# Mutating a minibinder against ribonuclease VapC

The target is ribonuclease VapC from Actinomycetes.

Target sequence: MIVVDANVLIAWWTPGDRHADLAAEILDTEDDLILHPVTLAETLVWPVREGREDEAVQDIVRLGIDRHVPLLDEPLDVARLRGTTKLRLPDAYVLATSIELNATLATFDPRLADAARERGVAVVGA

Starting minibinder: QSVKATFQDYRVLARQLSPDQRREMRELFRSLSLEQVVATAPVLRLAREGGDPDAVFAAFRARVRALQ

Folding the sequences together gives this model.
Amino acid sequence: MIVVDANVLIAWWTPGDRHADLAAEILDTEDDLILHPVTLAETLVWPVREGREDEAVQDIVRLGIDRHVPLLDEPLDVARLRGTTKLRLPDAYVLATSIELNATLATFDPRLADAARERGVAVVGA
Amino acid sequence: QSVKATFQDYRVLARQLSPDQRREMRELFRSLSLEQVVATAPVLRLAREGGDPDAVFAAFRARVRALQ
Repeated sequence: MIVVDANVLIAWWTPGDRHADLAAEILDTEDDLILHPVTLAETLVWPVREGREDEAVQDIVRLGIDRHVPLLDEPLDVARLRGTTKLRLPDAYVLATSIELNATLATFDPRLADAARERGVAVVGA
Repeated sequence: QSVKATFQDYRVLARQLSPDQRREMRELFRSLSLEQVVATAPVLRLAREGGDPDAVFAAFRARVRALQ
């Protein structure tokens, strides 16, 4: 089970990105990919700016990724992460999801990776 | 739902393919409607049943061509 950060999907869509090949490998070979709704929204910002959001949504559907349905305690869990780290709000949602599910986190962001490892979350990508 | 199961079958094959073969598979999937993606599942299941990866990949390309 792998929780996917937005920068993995963005790298996958970006030809020539230094992480594009590793992103493709994760997305093509790992089962049980999980995507939080906040992460999906963050991922779609760049496609919207380019007028390609319909194509991007279809690509995500074709990955067969499961959308995460958060527990009622998620806002408090996210607030605790934000209060004890310097993570951005979307990153705090991704980390909270990884902790809740006891899942590996896929990210290329070294700050998010470090915060995850400090909390016993396995990381791929960074 | 059936799209998800089809990609689960694809990932069994994908673990045995080269990066270039996986890139081609992604392009082939993008050329298909979601209904057509599901129609490729029987070919993809051959990899789960122990089929030779290169033979299953070639059969997949032929299936995509036939759907178009």

Every structure and binding outcome here comes from computation rather than experiment.

## Proline for Arg15, tyrosine for Phe29

The first candidate puts proline in place of the binder's Arg15 and tyrosine in place of Phe29, and the predicted outcome is a loss against the start. Arg15, in helix 1, hydrogen-bonds to the target's Thr29 backbone and forms a salt bridge with its Asp31, while Phe29, in helix 2, only grazes target Arg62. Proline can make neither of arginine's bonds and may distort the helix. The candidate has no reliable placement, and the start remains the working design.

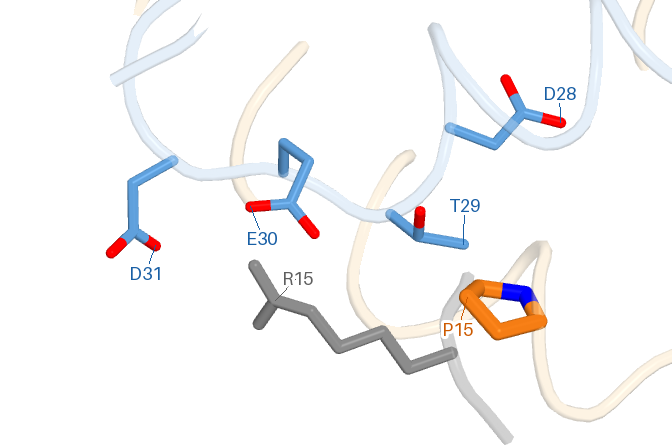
Proline in place of Arg15 near target Asp28, Thr29, Glu30 and Asp31, with the old side chain gray, the new one orange and the target's residues blue. The close-ups each come from a single predicted structure, whose polar contacts are dashed; the text follows the consensus of the predictions, so the two can differ.

## Leucine for Arg30

Leucine in place of Arg30 seems to hurt predicted binding. The arginine reaches from binder helix 2 to form a salt bridge with target Asp59. The candidate's pose is uncertain, but losing that charge pair is a likely cause. Arg30 stays.

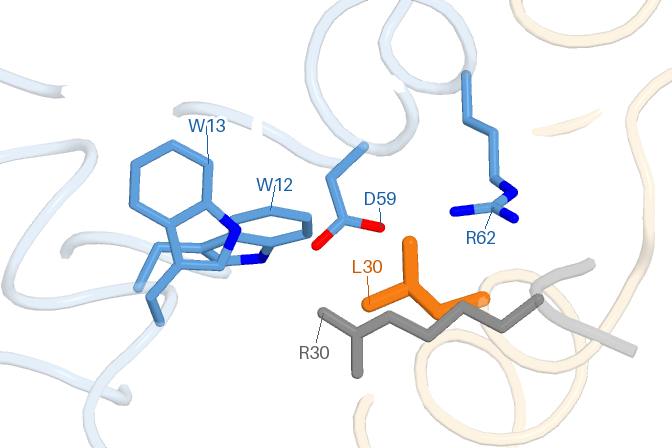
Leucine in place of Arg30, with target Trp12, Trp13, Asp59 and Arg62.

## Tyrosine for Arg30

With tyrosine in place of the same Arg30, predicted affinity is again compromised, and the mutation is dropped. No dependable pose emerges. Tyrosine can donate a hydrogen bond but, like leucine, is neutral, which suggests that target Asp59 calls for a positive partner.

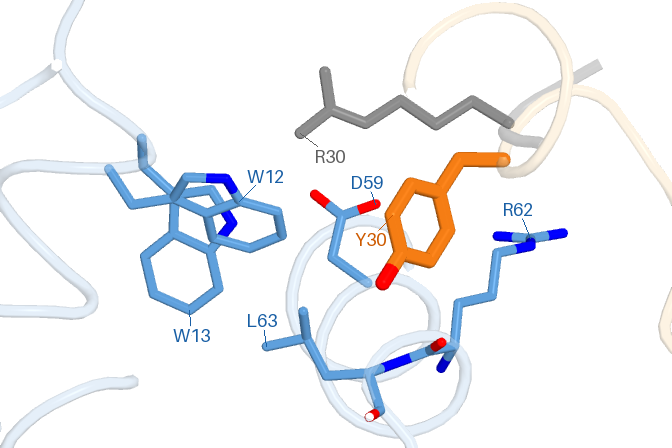
Tyrosine in place of Arg30, laid onto the earlier pose beside target Trp12, Trp13, Asp59, Arg62 and Leu63.

## Tyrosines for Arg22 and Leu32

Tyrosines in place of Arg22 and Leu32 make a far weaker predicted binder, and neither is kept. Arg22, in helix 2, rests against target Asp28 and Thr29. Leu32, in a loop, bonds to target Arg62 through its backbone, which tyrosine could in principle also do. With two mutations and no trustworthy pose, the blame cannot be divided.

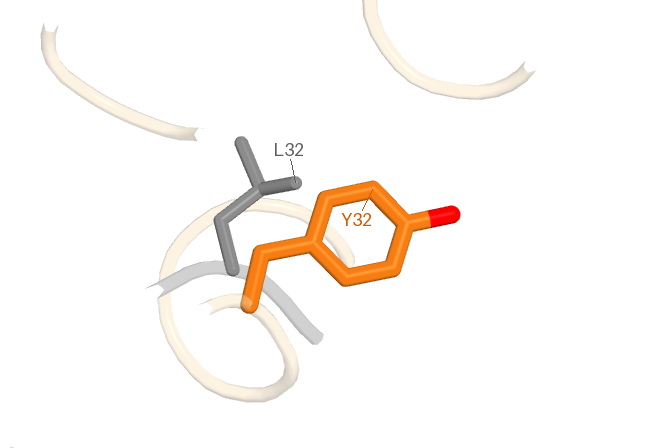
Tyrosine in place of Leu32, laid onto the earlier pose, with no target residue close enough to draw.

## Lysine for Arg22

Lysine in place of Arg22 is computed to bind worse than the working design and is set aside. The charge survives, yet the binder has no clear placement. Arginine's longer reach and flat guanidinium group may fit better against target Asp28 and Thr29.

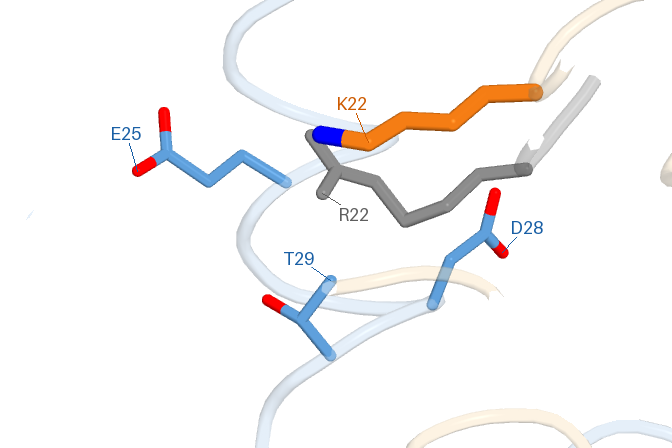
Lysine in place of Arg22, with target Glu25, Asp28 and Thr29.

## Tyrosine for Phe29, alanine for Gly51

For tyrosine in place of Phe29 with alanine in place of Gly51, the predicted outcome is a gain, making this the working design. Where phenylalanine only brushed target Arg62, Tyr29 lies against it and hydrogen-bonds to its backbone, a natural job for the added hydroxyl. Loop position 51 has no lasting target contact before or after.

Elsewhere, binder Val3 meets target Val61 and Arg62, binder Arg11 rearranges its hydrogen bonds, and binder Arg15 loses its salt bridge. Tyrosine is a plausible contributor, though not tested alone, and the result hints that proline was the first candidate's problem.

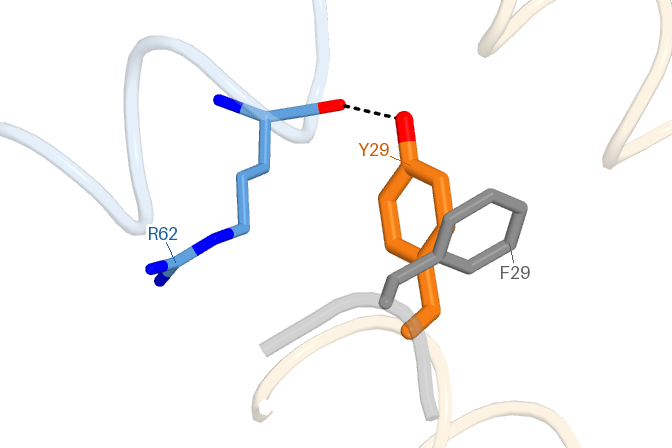
Tyrosine in place of Phe29, beside target Arg62.

## Valine for Arg22

Valine in place of Arg22 appears to hurt predicted binding badly. In the new working design, this arginine forms a salt bridge with target Glu25 and touches target Thr29. Valine is short, uncharged and less suited to a helix, any of which could explain why no convincing pose remains. Arg22 stays.

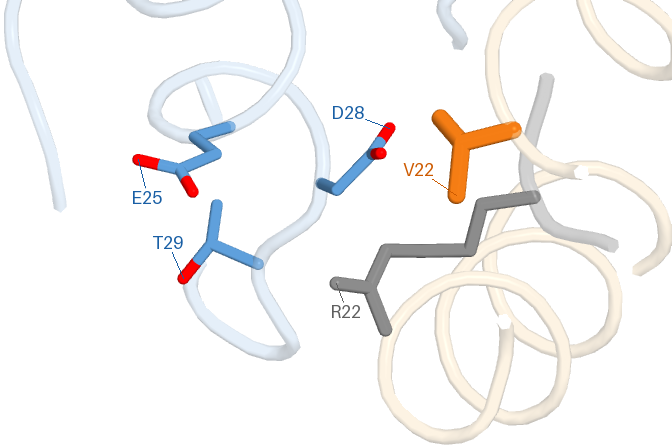
Valine in place of Arg22, with target Glu25, Asp28 and Thr29.

## Alanine for Tyr10, arginine for Tyr29

Predicted affinity is severely compromised by alanine in place of Tyr10 and arginine in place of Tyr29. The binder gives up two rings, one against target Asp28 and one against target Arg62, and its placement becomes uncertain. Alanine probably leaves a gap, while arginine may repel that Arg62. Both tyrosines stay.

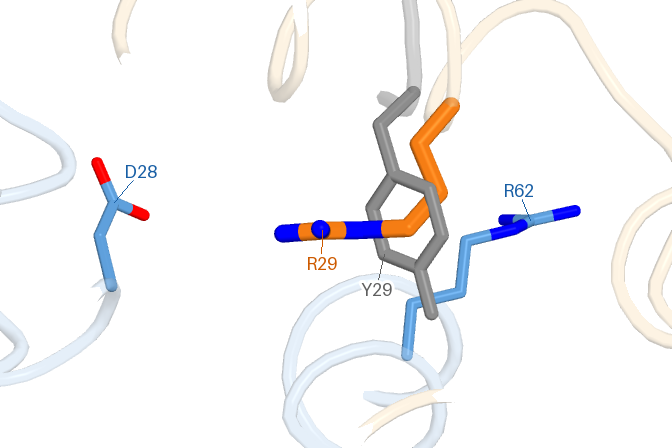
Arginine in place of Tyr29, with target Asp28 and Arg62.

## Tyrosine for Arg15, glutamate for Arg22

With tyrosine in place of Arg15 and glutamate in place of Arg22, the candidate is a much weaker predicted binder and is discarded. In the working design, Arg15 bonds to the backbone of target Thr29 and Glu30, and Arg22 pairs with target Glu25. The new pose is unresolved, but removing two positive charges and adding a negative one probably suits this acidic stretch poorly.

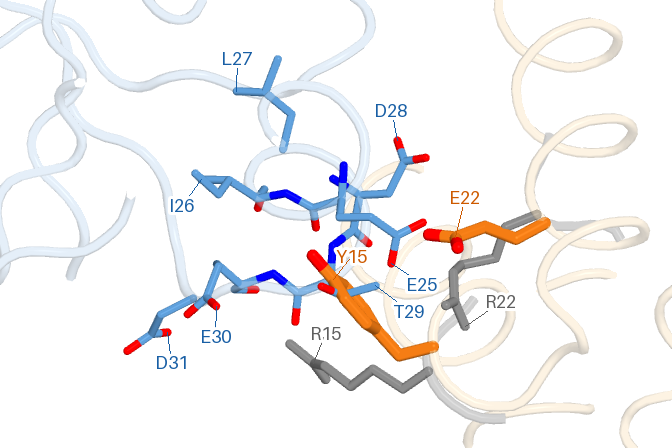
Tyrosine in place of Arg15 and glutamate in place of Arg22, laid onto the earlier pose along target Glu25 through Asp31.

## Alanine for Val3, glycine for Arg22

Alanine in place of Val3 with glycine in place of Arg22 is computed to bind far worse, so neither is kept. Alanine trims a side chain that touches target Val61 and Arg62. Glycine removes the partner of target Glu25 and may loosen binder helix 2. No reliable pose results, and the earlier Arg22 mutations suggest that glycine could account for much of the loss.

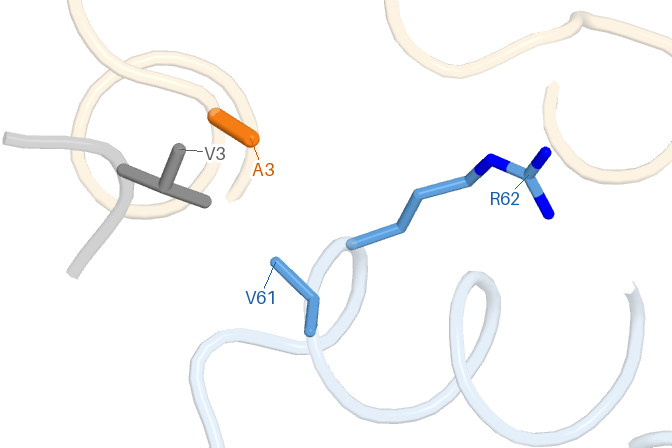
Alanine in place of Val3, with target Val61 and Arg62.

## Arginine for Lys4, glutamate for Gln8

The predicted result of arginine in place of Lys4 and glutamate in place of Gln8, both in helix 1, is a loss. Arg4 preserves lysine's salt bridge to target Asp66, though with less packing. Glu8 turns a hydrogen bond with target Asp32 into a close approach of two negative charges, the likelier problem. The working design stands.

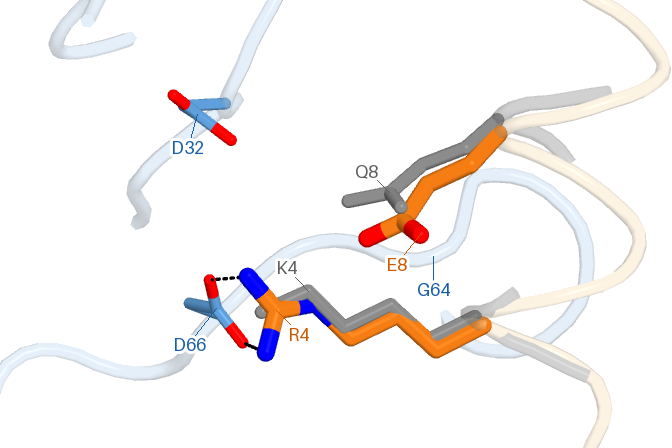
Arginine in place of Lys4 and glutamate in place of Gln8, with target Asp32, Gly64 and Asp66.

## Lysine for Arg11, aspartate for Arg30

Lysine in place of Arg11 with aspartate in place of Arg30 seems to weaken modelled binding. Lys11, in helix 1, retains hydrogen bonds to the backbone of target Glu30 and Asp31 but loses the salt bridge to target Asp32. Binder Asp30 sets a like charge beside target Asp59, where there was attraction before. Both may cost something, and both are dropped.

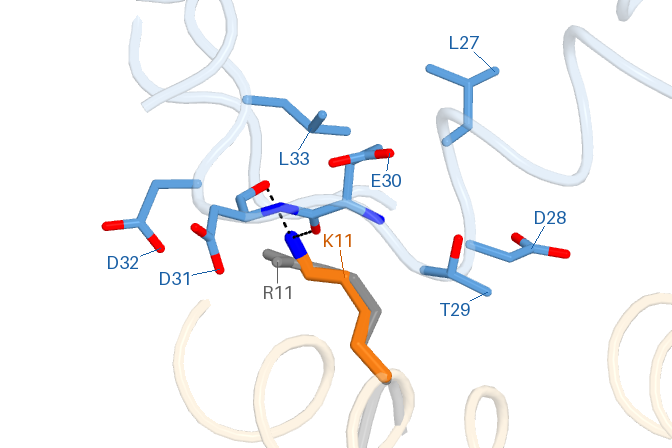
Lysine in place of Arg11, along target Leu27 through Leu33.

## Asparagine for Arg11, lysine for Arg15

Expected affinity falls sharply with asparagine in place of Arg11 and lysine in place of Arg15. The two arginines hold the target from Thr29 to Asp32, largely through its backbone. Shorter side chains with fewer hydrogen-bond donors probably cannot sustain that network, and the pose is left in doubt. Both arginines stay.

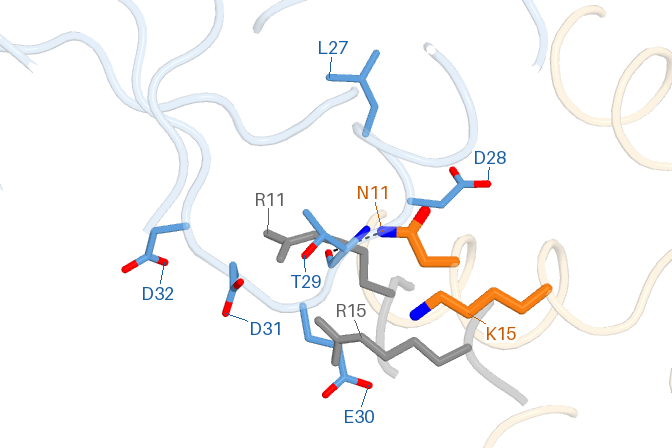
Asparagine in place of Arg11 and lysine in place of Arg15, along target Leu27 through Asp32.

## Lysine for Phe7, glutamate for Pro19

Lysine in place of Phe7 and glutamate in place of Pro19 make a stronger predicted binder, which becomes the working design. Phe7, in helix 1, lay against target Arg62 and Leu63. Lys7 touches target Leu63 and Gly64 and hydrogen-bonds to the backbone of target Leu27 and Leu63. Those two sit near helix ends, where free carbonyls can welcome an ammonium group.

Binder Arg11 and Arg15 also gain salt bridges to target Asp31, although a few other contacts lapse. Position 19 has no persistent target contact either way, but glutamate could contribute through binder helix 2.

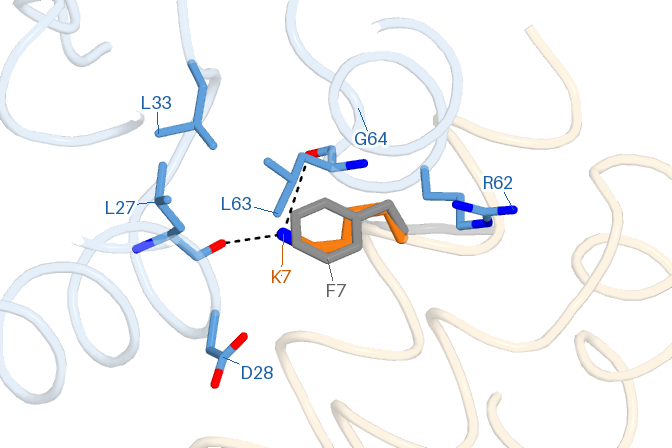
Lysine in place of Phe7, with target Leu27, Asp28, Leu33, Arg62, Leu63 and Gly64.

## Tyrosine for Arg22, aspartate for Arg26

Tyrosine in place of Arg22 with aspartate in place of Arg26 is predicted to bind far worse and is rejected. Arg22 now only skims the target, but its helix 2 neighbour Arg26 leans on target Trp12 and Ala24 and pairs with target Asp28. Aspartate would plausibly turn that attraction into repulsion, though there is no firm pose to confirm it.

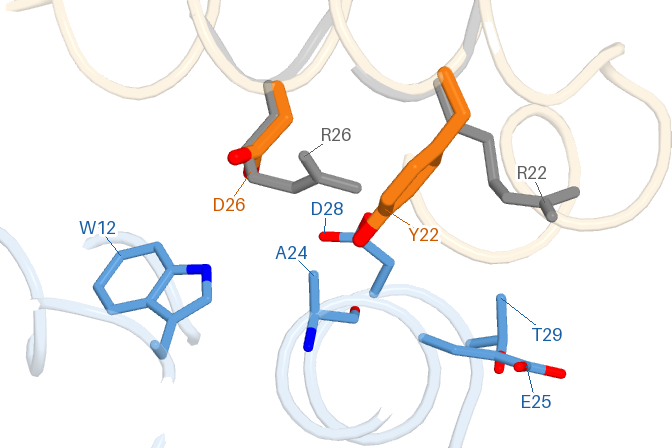
Aspartate in place of Arg26 and tyrosine in place of Arg22, laid onto the earlier pose near target Trp12, Ala24, Glu25, Asp28 and Thr29.

## Phenylalanine for Tyr10, alanine for Val37

For phenylalanine in place of Tyr10 and alanine in place of Val37, the computed outcome is a loss. Phe10 still touches target Asp28, but Ala37, in helix 3, loses valine's contact with target Arg62. Binder Lys7 also trades its backbone hydrogen bonds for a salt bridge to target Asp28. Either mutation could be responsible, and neither is kept.

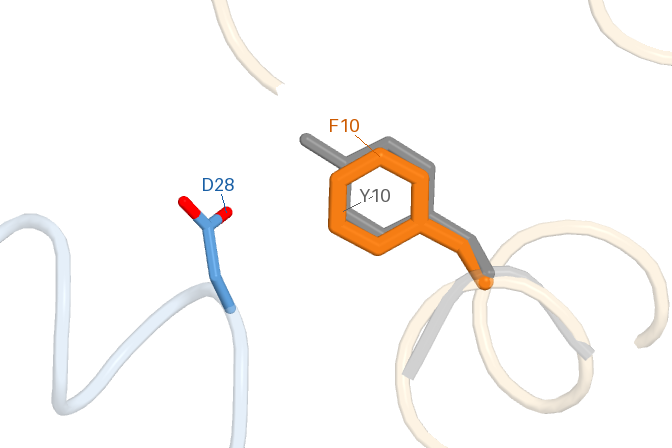
Phenylalanine in place of Tyr10, beside target Asp28.

## Leucine for Met25

Leucine in place of Met25 seems to help predicted binding and joins the working design. Neither side chain keeps contact with the target, so direct contacts do not explain the gain. Binder Tyr10 picks up a hydrogen bond to target Asp28, and binder Arg22 settles against the same residue, perhaps because leucine adjusts how helix 2 sits within the binder.

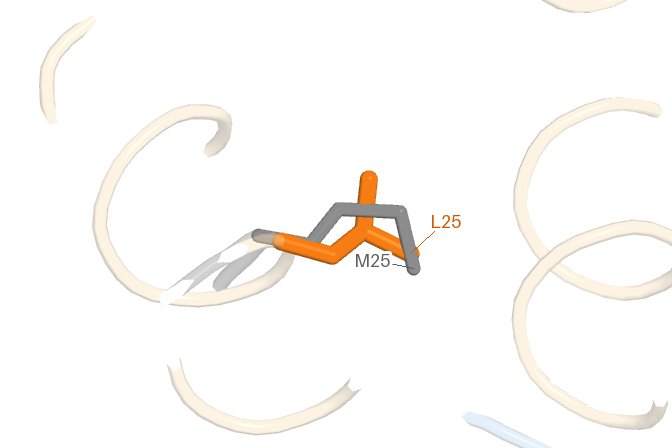
Leucine in place of Met25, with no target residue near enough to draw.

## Arginine for Lys7

Predicted affinity is compromised by arginine in place of Lys7, so lysine stays. Arg7 keeps the bonds to the backbone of target Leu27 and Leu63 and even adds a salt bridge to target Asp28. However, binder Arg11 exchanges its salt bridge with target Asp31 for other contacts, and binder Arg22 leaves target Asp28. The larger group may disturb its neighbours more than its new bond is worth.

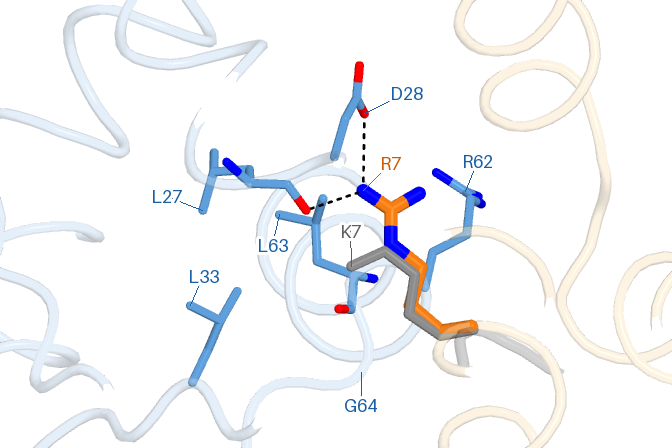
Arginine in place of Lys7, with target Leu27, Asp28, Leu33, Arg62, Leu63 and Gly64.

## The final design

The best design carries Lys7, Glu19, Leu25, Tyr29 and Ala51. It is predicted to bind far better than the start, with a confidently modelled interface.

Final sequence: QSVKATKQDYRVLARQLSEDQRRELRELYRSLSLEQVVATAPVLRLAREGADPDAVFAAFRARVRALQ

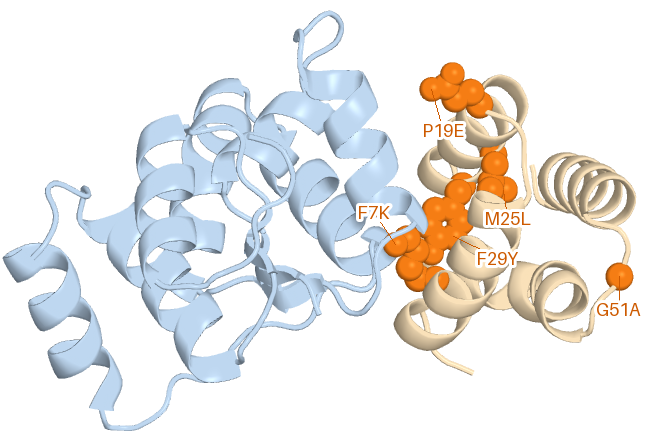
The final complex, with the target pale blue, the binder pale orange and side chains that differ from the start as orange spheres.

## What this target wants from a binder

The predictions favor long, positive side chains facing the target's acidic surface. On binder helix 1, Lys4 pairs with target Asp66, and Arg11 and Arg15 with target Asp31. On helix 2, Arg26 pairs with target Asp28, and Arg30 with target Asp59. Shape appears to matter alongside charge: binder position 22 prefers arginine to lysine, while position 7, which bonds to the target's backbone, prefers lysine to arginine.

The favored design also uses tyrosines that both pack and hydrogen-bond, Tyr10 at target Asp28 and Tyr29 at target Arg62. The binder's nonpolar Val3, Leu34 and Val37 cover target Val61 and Arg62, and its Leu25 seems to help indirectly.

The predictions argue most directly against replacing binder Arg22 or Arg30. Paired mutations also caution against acidic residues at binder positions 8, 22, 26 and 30, proline at 15, and trimming Val3, Tyr10 or Val37 to alanine.